# Mutating an antibody Fv against a Phytophthora START-like domain

The surface covered by this antibody Fv lay on a START-like domain from Phytophthora. It spanned a helical face rich in charged side chains, along with neighbouring strands and loops that offered hydrophobic patches and exposed backbone.

Target: MKLENEVAMLYLDSVSQFPVGSSSKVSMSIKTKRNSVHGDSVEMLSTTPLPCPVDSAAQLVWKDLTTNLSFAQCQKGRQPNSYVKNWVIILEGALENKQIKGVQFLRKYEEPNRVVIVKSGIITLPNDGLQFRDQCWMTITRSDTSPNASVVQGCGRIFLDSYGTNSGSESECFARNTAALKSLGYKLREKAQLLQNRLIDGADS

Starting Fv: VH: QVQLQQSRAELARPGASVKMSCKASGYDFDMDKIQWVKQRPGQALEWIGYIITDDGETKNNQKFKDKATLTADKSSSTAYMQLSSLTSDDSAVYYCARTLLQNDYWGQGTTLTVSS VL: DIVLTQSPAILSVTPGDSVSLSCRASQSVIFALHWYQQRSHESPRLLITYIDERLSGIPSRFSGNGSGTDFTLNINSVETEDFGMYFCQQNFGTNYTFGGGTKLEIK

Co-folded model of the target and the binder:
Amino acid sequence: MKLENEVAMLYLDSVSQFPVGSSSKVSMSIKTKRNSVHGDSVEMLSTTPLPCPVDSAAQLVWKDLTTNLSFAQCQKGRQPNSYVKNWVIILEGALENKQIKGVQFLRKYEEPNRVVIVKSGIITLPNDGLQFRDQCWMTITRSDTSPNASVVQGCGRIFLDSYGTNSGSESECFARNTAALKSLGYKLREKAQLLQNRLIDGADS
Amino acid sequence: QVQLQQSRAELARPGASVKMSCKASGYDFDMDKIQWVKQRPGQALEWIGYIITDDGETKNNQKFKDKATLTADKSSSTAYMQLSSLTSDDSAVYYCARTLLQNDYWGQGTTLTVSS
Amino acid sequence: DIVLTQSPAILSVTPGDSVSLSCRASQSVIFALHWYQQRSHESPRLLITYIDERLSGIPSRFSGNGSGTDFTLNINSVETEDFGMYFCQQNFGTNYTFGGGTKLEIK
Repeated sequence: MKLENEVAMLYLDSVSQFPVGSSSKVSMSIKTKRNSVHGDSVEMLSTTPLPCPVDSAAQLVWKDLTTNLSFAQCQKGRQPNSYVKNWVIILEGALENKQIKGVQFLRKYEEPNRVVIVKSGIITLPNDGLQFRDQCWMTITRSDTSPNASVVQGCGRIFLDSYGTNSGSESECFARNTAALKSLGYKLREKAQLLQNRLIDGADS
Repeated sequence: QVQLQQSRAELARPGASVKMSCKASGYDFDMDKIQWVKQRPGQALEWIGYIITDDGETKNNQKFKDKATLTADKSSSTAYMQLSSLTSDDSAVYYCARTLLQNDYWGQGTTLTVSS
Repeated sequence: DIVLTQSPAILSVTPGDSVSLSCRASQSVIFALHWYQQRSHESPRLLITYIDERLSGIPSRFSGNGSGTDFTLNINSVETEDFGMYFCQQNFGTNYTFGGGTKLEIK
């Protein structure tokens, strides 16, 4: 499935991904879940109240996600308000640090009462073609307390997409895939925390 | 409010052991990486290692492999470092830091003085 | 171990000057290079991660660039609170290492 098509389908599902209502507190949680469709996954939820209107909050989020860095380069996508992002990360581990490549498609959807940003990507590990899928929804809505305040809610998940071509024992493959998923989960939390901190600081200045 | 609170200054004799603590507050102590760093007076920083608070997995600088032991207790949100077989070279300020994914929170430091 | 060599060891400047601090790695760290600040009597503070990603709350006058083995921290228009020690750090190798530091002091 093309990433563009998946983003469109994830957007249609976005209403069911977030609880109704707002929170006045900054939060972030991450946990491992078992899913009958995707198997084991790492899922993250975040809530970031901001003292700025929805449009301003959306600009802060979108700018952060589309800013070019040495390890992450964006190109405009074919669809409105969309980008293709190629990135590299280094996974830290007890015995090795691995350079991991990813590609994601991201699109911003502007609705009358909220902004929704959806991302879908493929993460490829070196040496055996092991692939993970990452998916993220972010919604920016008006705060219950003020039309000049907003809430950014994020939901992200990473799960195995392809086992690669390595034919080791089933238990060895399971252990390897579980360790890789855990390391990617740590990286997911890192990126989410950096974004949350920048949003809070950016909205105050 | 995220805070790392380190134990008080230590005075020790050569050959002894000392155990320092780093208590985390203001966030969940789950899936966290606590690093330990040594700094002698007027010197550069020296990485000791880290512990992953989720499962207790550690990565140590080979130089400190037999010197420093890192542990964590999730129920008290506290990371520990034990230094063994102390010498005067171990006299330094020791920092803990929450550097999970490069988010920057540092403890205030624990000064260790090993009497000659 | 990957050795990080920082230069100059001491950099004397007047507030308002712009400066560049160098960090050279003995072997490639790709982009796993980070910059810390330490003011007198304070804990270290992470400024920039992965070459050029500035942490929240760090002023825009700080920037980083480089790749592989050669890295630079730039400070545009130094302010009085910027004086202190600056360390680079790598987390690519088996042992993470810090550079020896550059002291930024008032002229």

All structures and binding effects here came from computer prediction, not laboratory measurement. Numbering runs sequentially along each chain. Residues labelled heavy or light belong to the antibody, and each variant was built from and compared with the parent, the best design up to that point.

## Heavy Leu101 to Phe, light Asp52 to Met

These mutations were predicted to make the Fv a far weaker binder. Heavy Leu101 had rested on target Tyr186 and Glu190, while light Asp52 had hydrogen-bonded to target Ser70. Methionine cannot replace such bonds, but the variant could not be placed reliably, so the cause remained uncertain.

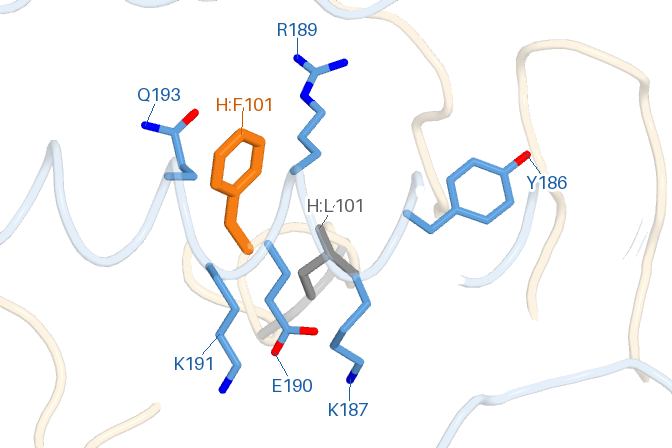
Heavy Leu101 to Phe, overlaid on the parent's pose near target Tyr186 and Glu190, with the old side chain gray, the new one orange and target residues blue. Dashes in these pictures mark polar contacts in a single prediction; the description keeps to bonds found in a majority of the models.

## Heavy Met31 to Phe, light Phe31 to Asn

This variant was predicted to outbind the parent, and replaced it. Heavy Phe31 kept methionine's contacts with target Ile30 and Tyr186 and added Gly185. Light Asn31 gave up packing on target Val88, Ile89 and Ile90, but its amide hydrogen-bonded to the Val88 backbone. Either change could have supplied the gain.

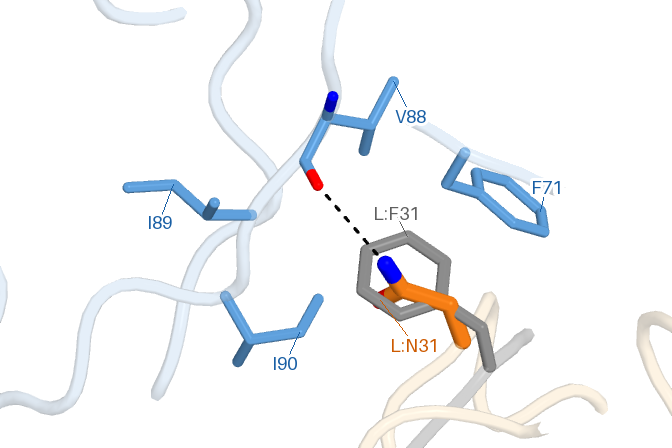
Light Phe31 to Asn beside target Phe71, Val88, Ile89 and Ile90.

## Heavy Phe31 to Leu, heavy Asp55 to Ser

Relative to the parent, this pair was expected to bind worse. Heavy Leu31 gained a backbone hydrogen bond to target Arg189 but no longer packed on Gly185 or Tyr186. Neutral heavy Ser55 lost aspartate's salt bridge to target Lys182. Both losses were plausible causes.

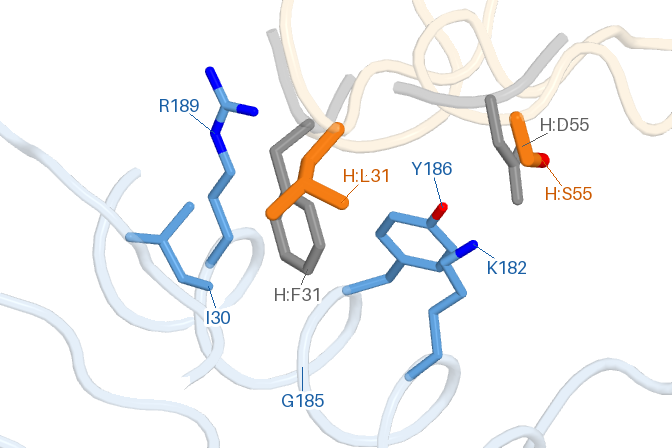
Heavy Phe31 to Leu and Asp55 to Ser near target Ile30, Lys182 and Tyr186.

## Heavy Phe31 to Trp, light Tyr96 to Lys

The modelled variant associated more readily and became the parent. The larger ring of heavy Trp31 additionally reached target Val42 and Lys182, and its backbone bonded to Arg189. Light Lys96 exchanged tyrosine's hydrogen bonds to target Glu92 and Asn97 for a salt bridge with Glu92. Their separate contributions were unresolved.

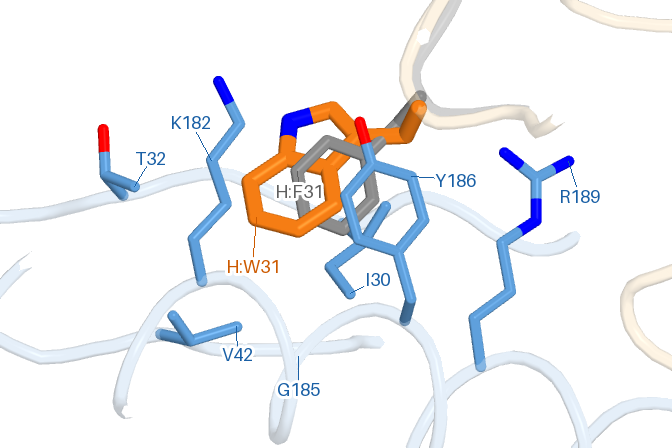
Heavy Phe31 to Trp among target Ile30, Val42, Lys182, Gly185 and Tyr186.

## Light Ile30 to Leu

This mutation lowered predicted binding strength. Leucine packed against target Gln99, which isoleucine had only grazed in the parent, so the contacts did not explain the loss.

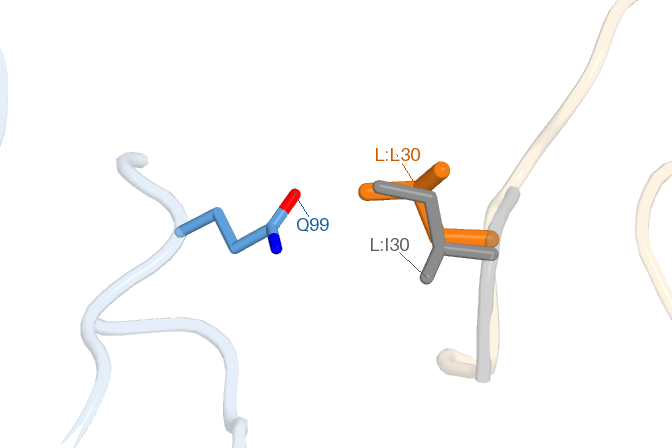
Light Ile30 to Leu beside target Gln99.

## Heavy Leu101 to Gly

The glycine variant outperformed the parent in the prediction and was carried forward. Leucine had packed on target Glu190 and bonded to it through the backbone, whereas glycine hardly touched the target. Removing a greasy side chain from beside a charge, or freeing the CDR-H3 loop, may have helped, though the contacts alone showed no benefit.

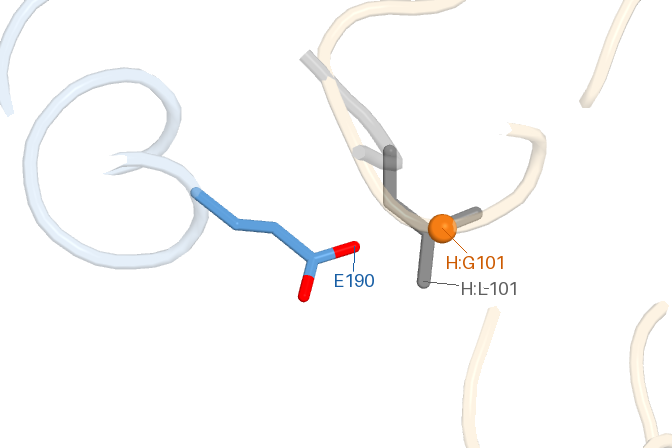
Heavy Leu101 to Gly beside target Glu190.

## Heavy Ile52 to Asp, light Phe92 to Tyr

This pair was expected to bind better, and it became the parent. Heavy Asp52 preserved packing on target Tyr186, while its carboxylate added a hydrogen bond to that residue and a salt bridge to Lys182. Light Tyr92 stayed on target Ile90 and gained a backbone bond to Asn97. Heavy Lys33 lost its salt bridge to target Glu92. Neither mutation was tested alone.

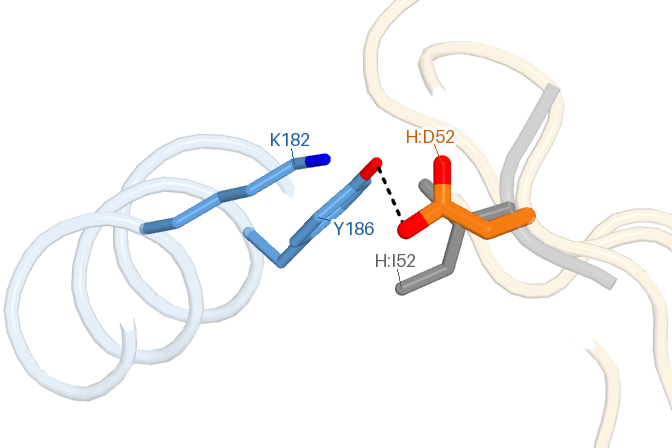
Heavy Ile52 to Asp with target Lys182 and Tyr186.

## Light Lys96 to Tyr

This reversion was predicted to associate about as readily as the parent, which was retained. Hydrogen bonds to target Glu92 and Asn97 replaced lysine's salt bridge, and heavy Lys33 paired with Glu92 again. The acid apparently accepted either arrangement.

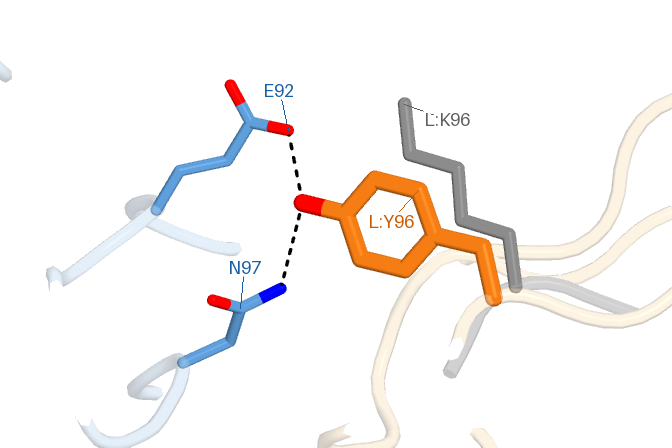
Light Lys96 to Tyr with target Glu92 and Asn97.

## Light Asp52 to Ser

This mutation left the Fv far less potent in the model. Aspartate had packed on target Leu69 and Ser70 and hydrogen-bonded to both the backbone and side chain of Ser70. The shorter serine scarcely reached that loop, suggesting that the carboxylate was an important anchor. That also fitted the earlier methionine variant.

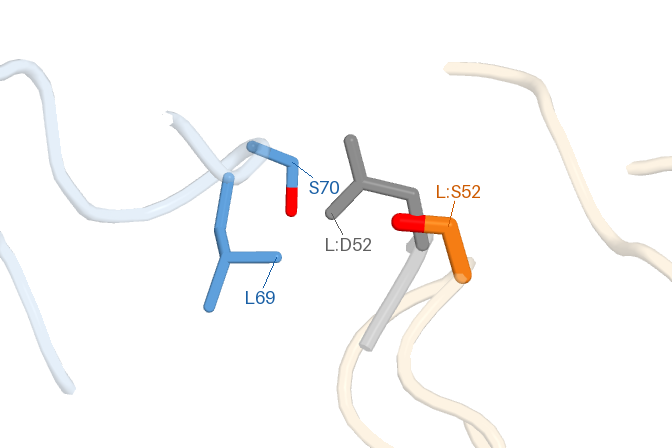
Light Asp52 to Ser beside target Leu69 and Ser70.

## Heavy Trp31 to Thr, light Leu55 to Phe

This variant was predicted to underperform the parent by a wide margin. Small heavy Thr31 lost tryptophan's broad packing and only brushed target Tyr186 and Arg189. Light Phe55 pressed on target Leu194, which leucine had hardly reached, while light Ser56 lost contact with target Arg198. The missing ring was a likely contributor, though it was not isolated.

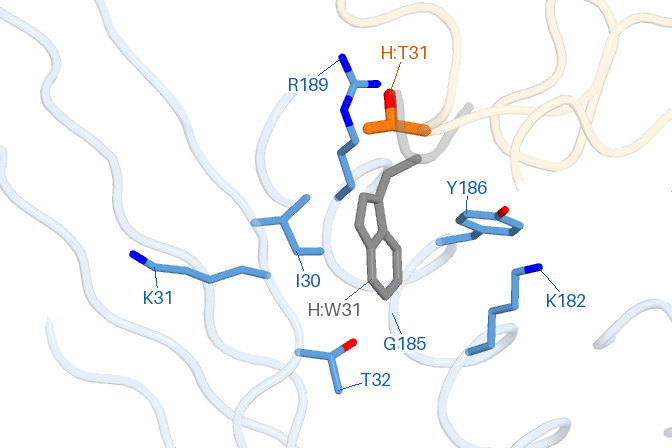
Heavy Trp31 to Thr near target Ile30, Lys182, Tyr186 and Arg189.

## Heavy Asp52 to Tyr, light Asn31 to Asp

Expected binding was far worse than the parent's. Heavy Tyr52 lay against target Lys182 and Tyr186 without aspartate's salt bridge or hydrogen bond. Light Asp31 touched target Phe71 and Ile89 but lost the bond to the Val88 backbone, perhaps because a carboxylate lacks asparagine's hydrogen donor. Either loss could have mattered.

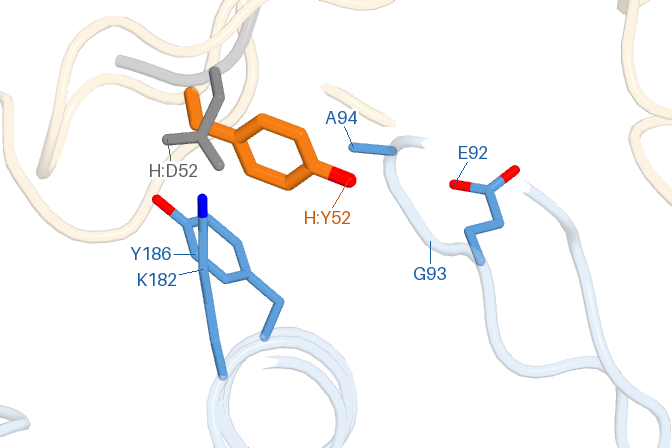
Heavy Asp52 to Tyr near target Lys182 and Tyr186.

## Heavy Trp31 to Phe, heavy Glu57 to Asp

The variant was computed to associate about as readily as the parent and was not adopted. Heavy Phe31 lost target Val42 and Gly185 but kept Ile30, Lys182, Tyr186 and the backbone bond to Arg189. Neither acid at heavy position 57 made a stable contact. The smaller aromatic ring therefore seemed sufficient.

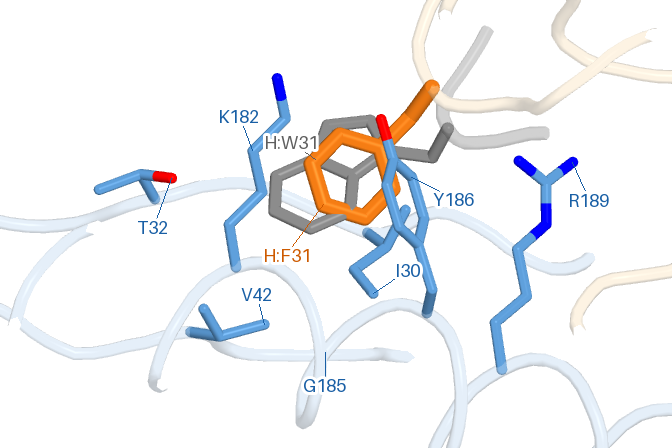
Heavy Trp31 to Phe among target Ile30, Val42, Lys182 and Tyr186.

## Heavy Trp31 to Asp

This mutation weakened predicted binding. Aspartate formed a salt bridge with target Arg189 but abandoned the patch around Ile30, Val42 and Tyr186. The new charge pair apparently could not repay the lost aromatic packing.

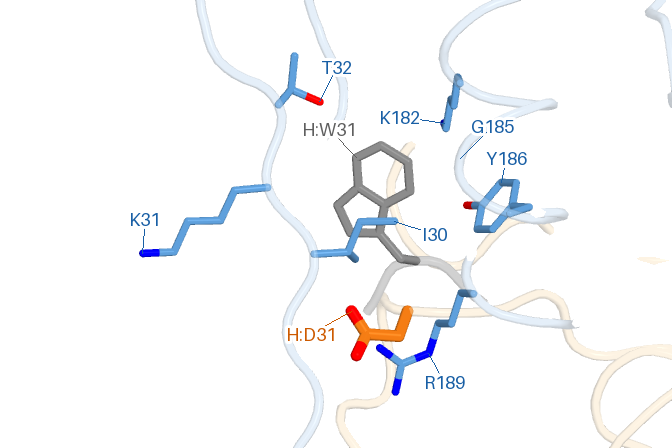
Heavy Trp31 to Asp near target Ile30, Tyr186 and Arg189.

## Light Gly93 to Ser

The serine variant roughly matched the parent in the prediction, so glycine stayed. Both residues bonded to target Asn97 through their backbone, which needs no particular side chain. Neighbouring light Tyr92 lost its own bond to Asn97 at no evident cost.

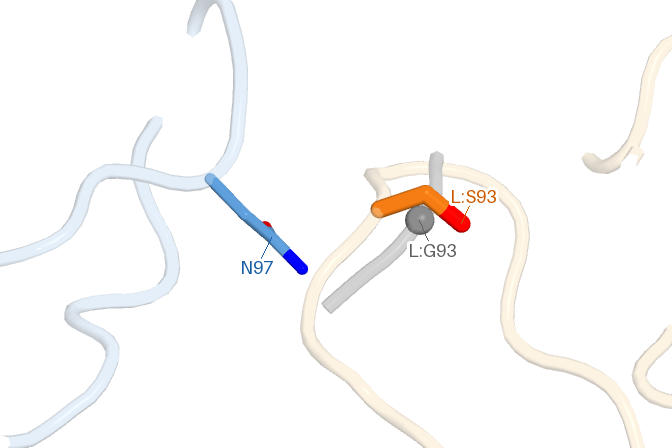
Light Gly93 to Ser beside target Asn97.

## Heavy Glu57 to Phe, light Leu55 to Met

This pair was expected to bind worse than the parent. Heavy Phe57 reached target Ala94 and light Met55 packed on target Leu194, where the original residues had made little contact. Heavy Lys59, however, lost its hydrogen bond to target Asn97, and light Ile51 left target Ser70. The added packing may have come at their expense.

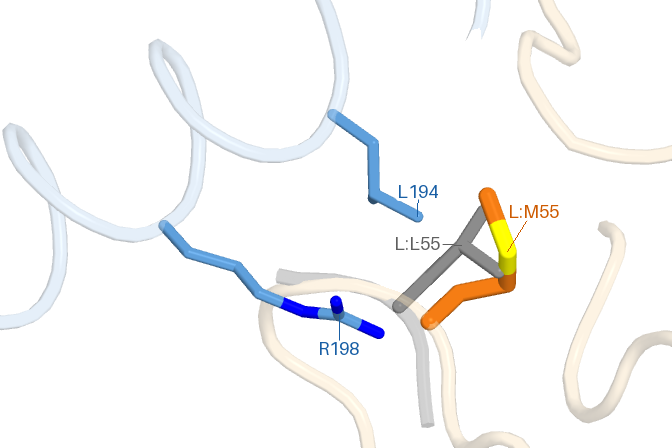
Light Leu55 to Met near target Leu194 and Arg198.

## The best design

The best design carried heavy Trp31, Asp52 and Gly101 with light Asn31, Tyr92 and Lys96. It was predicted to bind far better than the starting Fv, with a confidently modelled interface.

Sequence: VH: QVQLQQSRAELARPGASVKMSCKASGYDFDWDKIQWVKQRPGQALEWIGYIDTDDGETKNNQKFKDKATLTADKSSSTAYMQLSSLTSDDSAVYYCARTLGQNDYWGQGTTLTVSS VL: DIVLTQSPAILSVTPGDSVSLSCRASQSVINALHWYQQRSHESPRLLITYIDERLSGIPSRFSGNGSGTDFTLNINSVETEDFGMYFCQQNYGTNKTFGGGTKLEIK

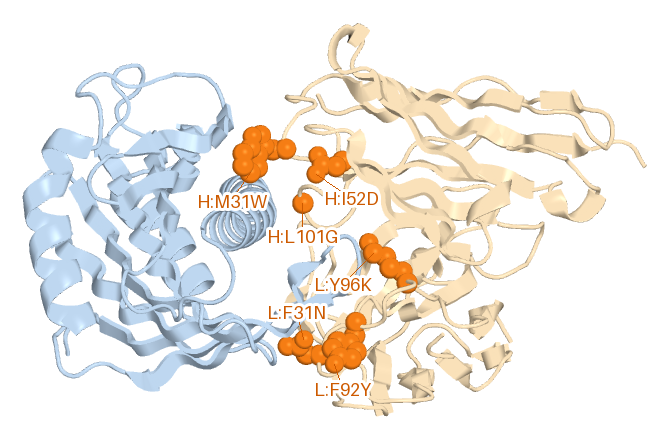
The whole final complex, with the target pale blue, the Fv pale orange and the side chains that differ from the start as orange spheres.

## What the predictions favored

The clearest preferences were an aromatic ring, Trp or Phe, at heavy 31 against target Ile30 and Tyr186, and aspartate at light 52 to hold target Ser70. Glycine was favored over leucine at heavy 101, and isoleucine over leucine at light 30.

Paired mutations gave weaker support to aspartates at heavy 52 and 55 around target Lys182, and to asparagine at light 31 facing the target Val88 backbone. Light 96 accepted Lys or Tyr opposite target Glu92, and light 93 accepted Gly or Ser. Light Glu53 paired with target Lys191 and Arg198 in both the starting and best designs, but was never varied.

The predictions argued against small polar residues at heavy 31, against removing the carboxylate at light 52 and, less certainly, against replacing leucine at light 55 with Phe or Met. Extra contact alone was no guarantee of better predicted binding.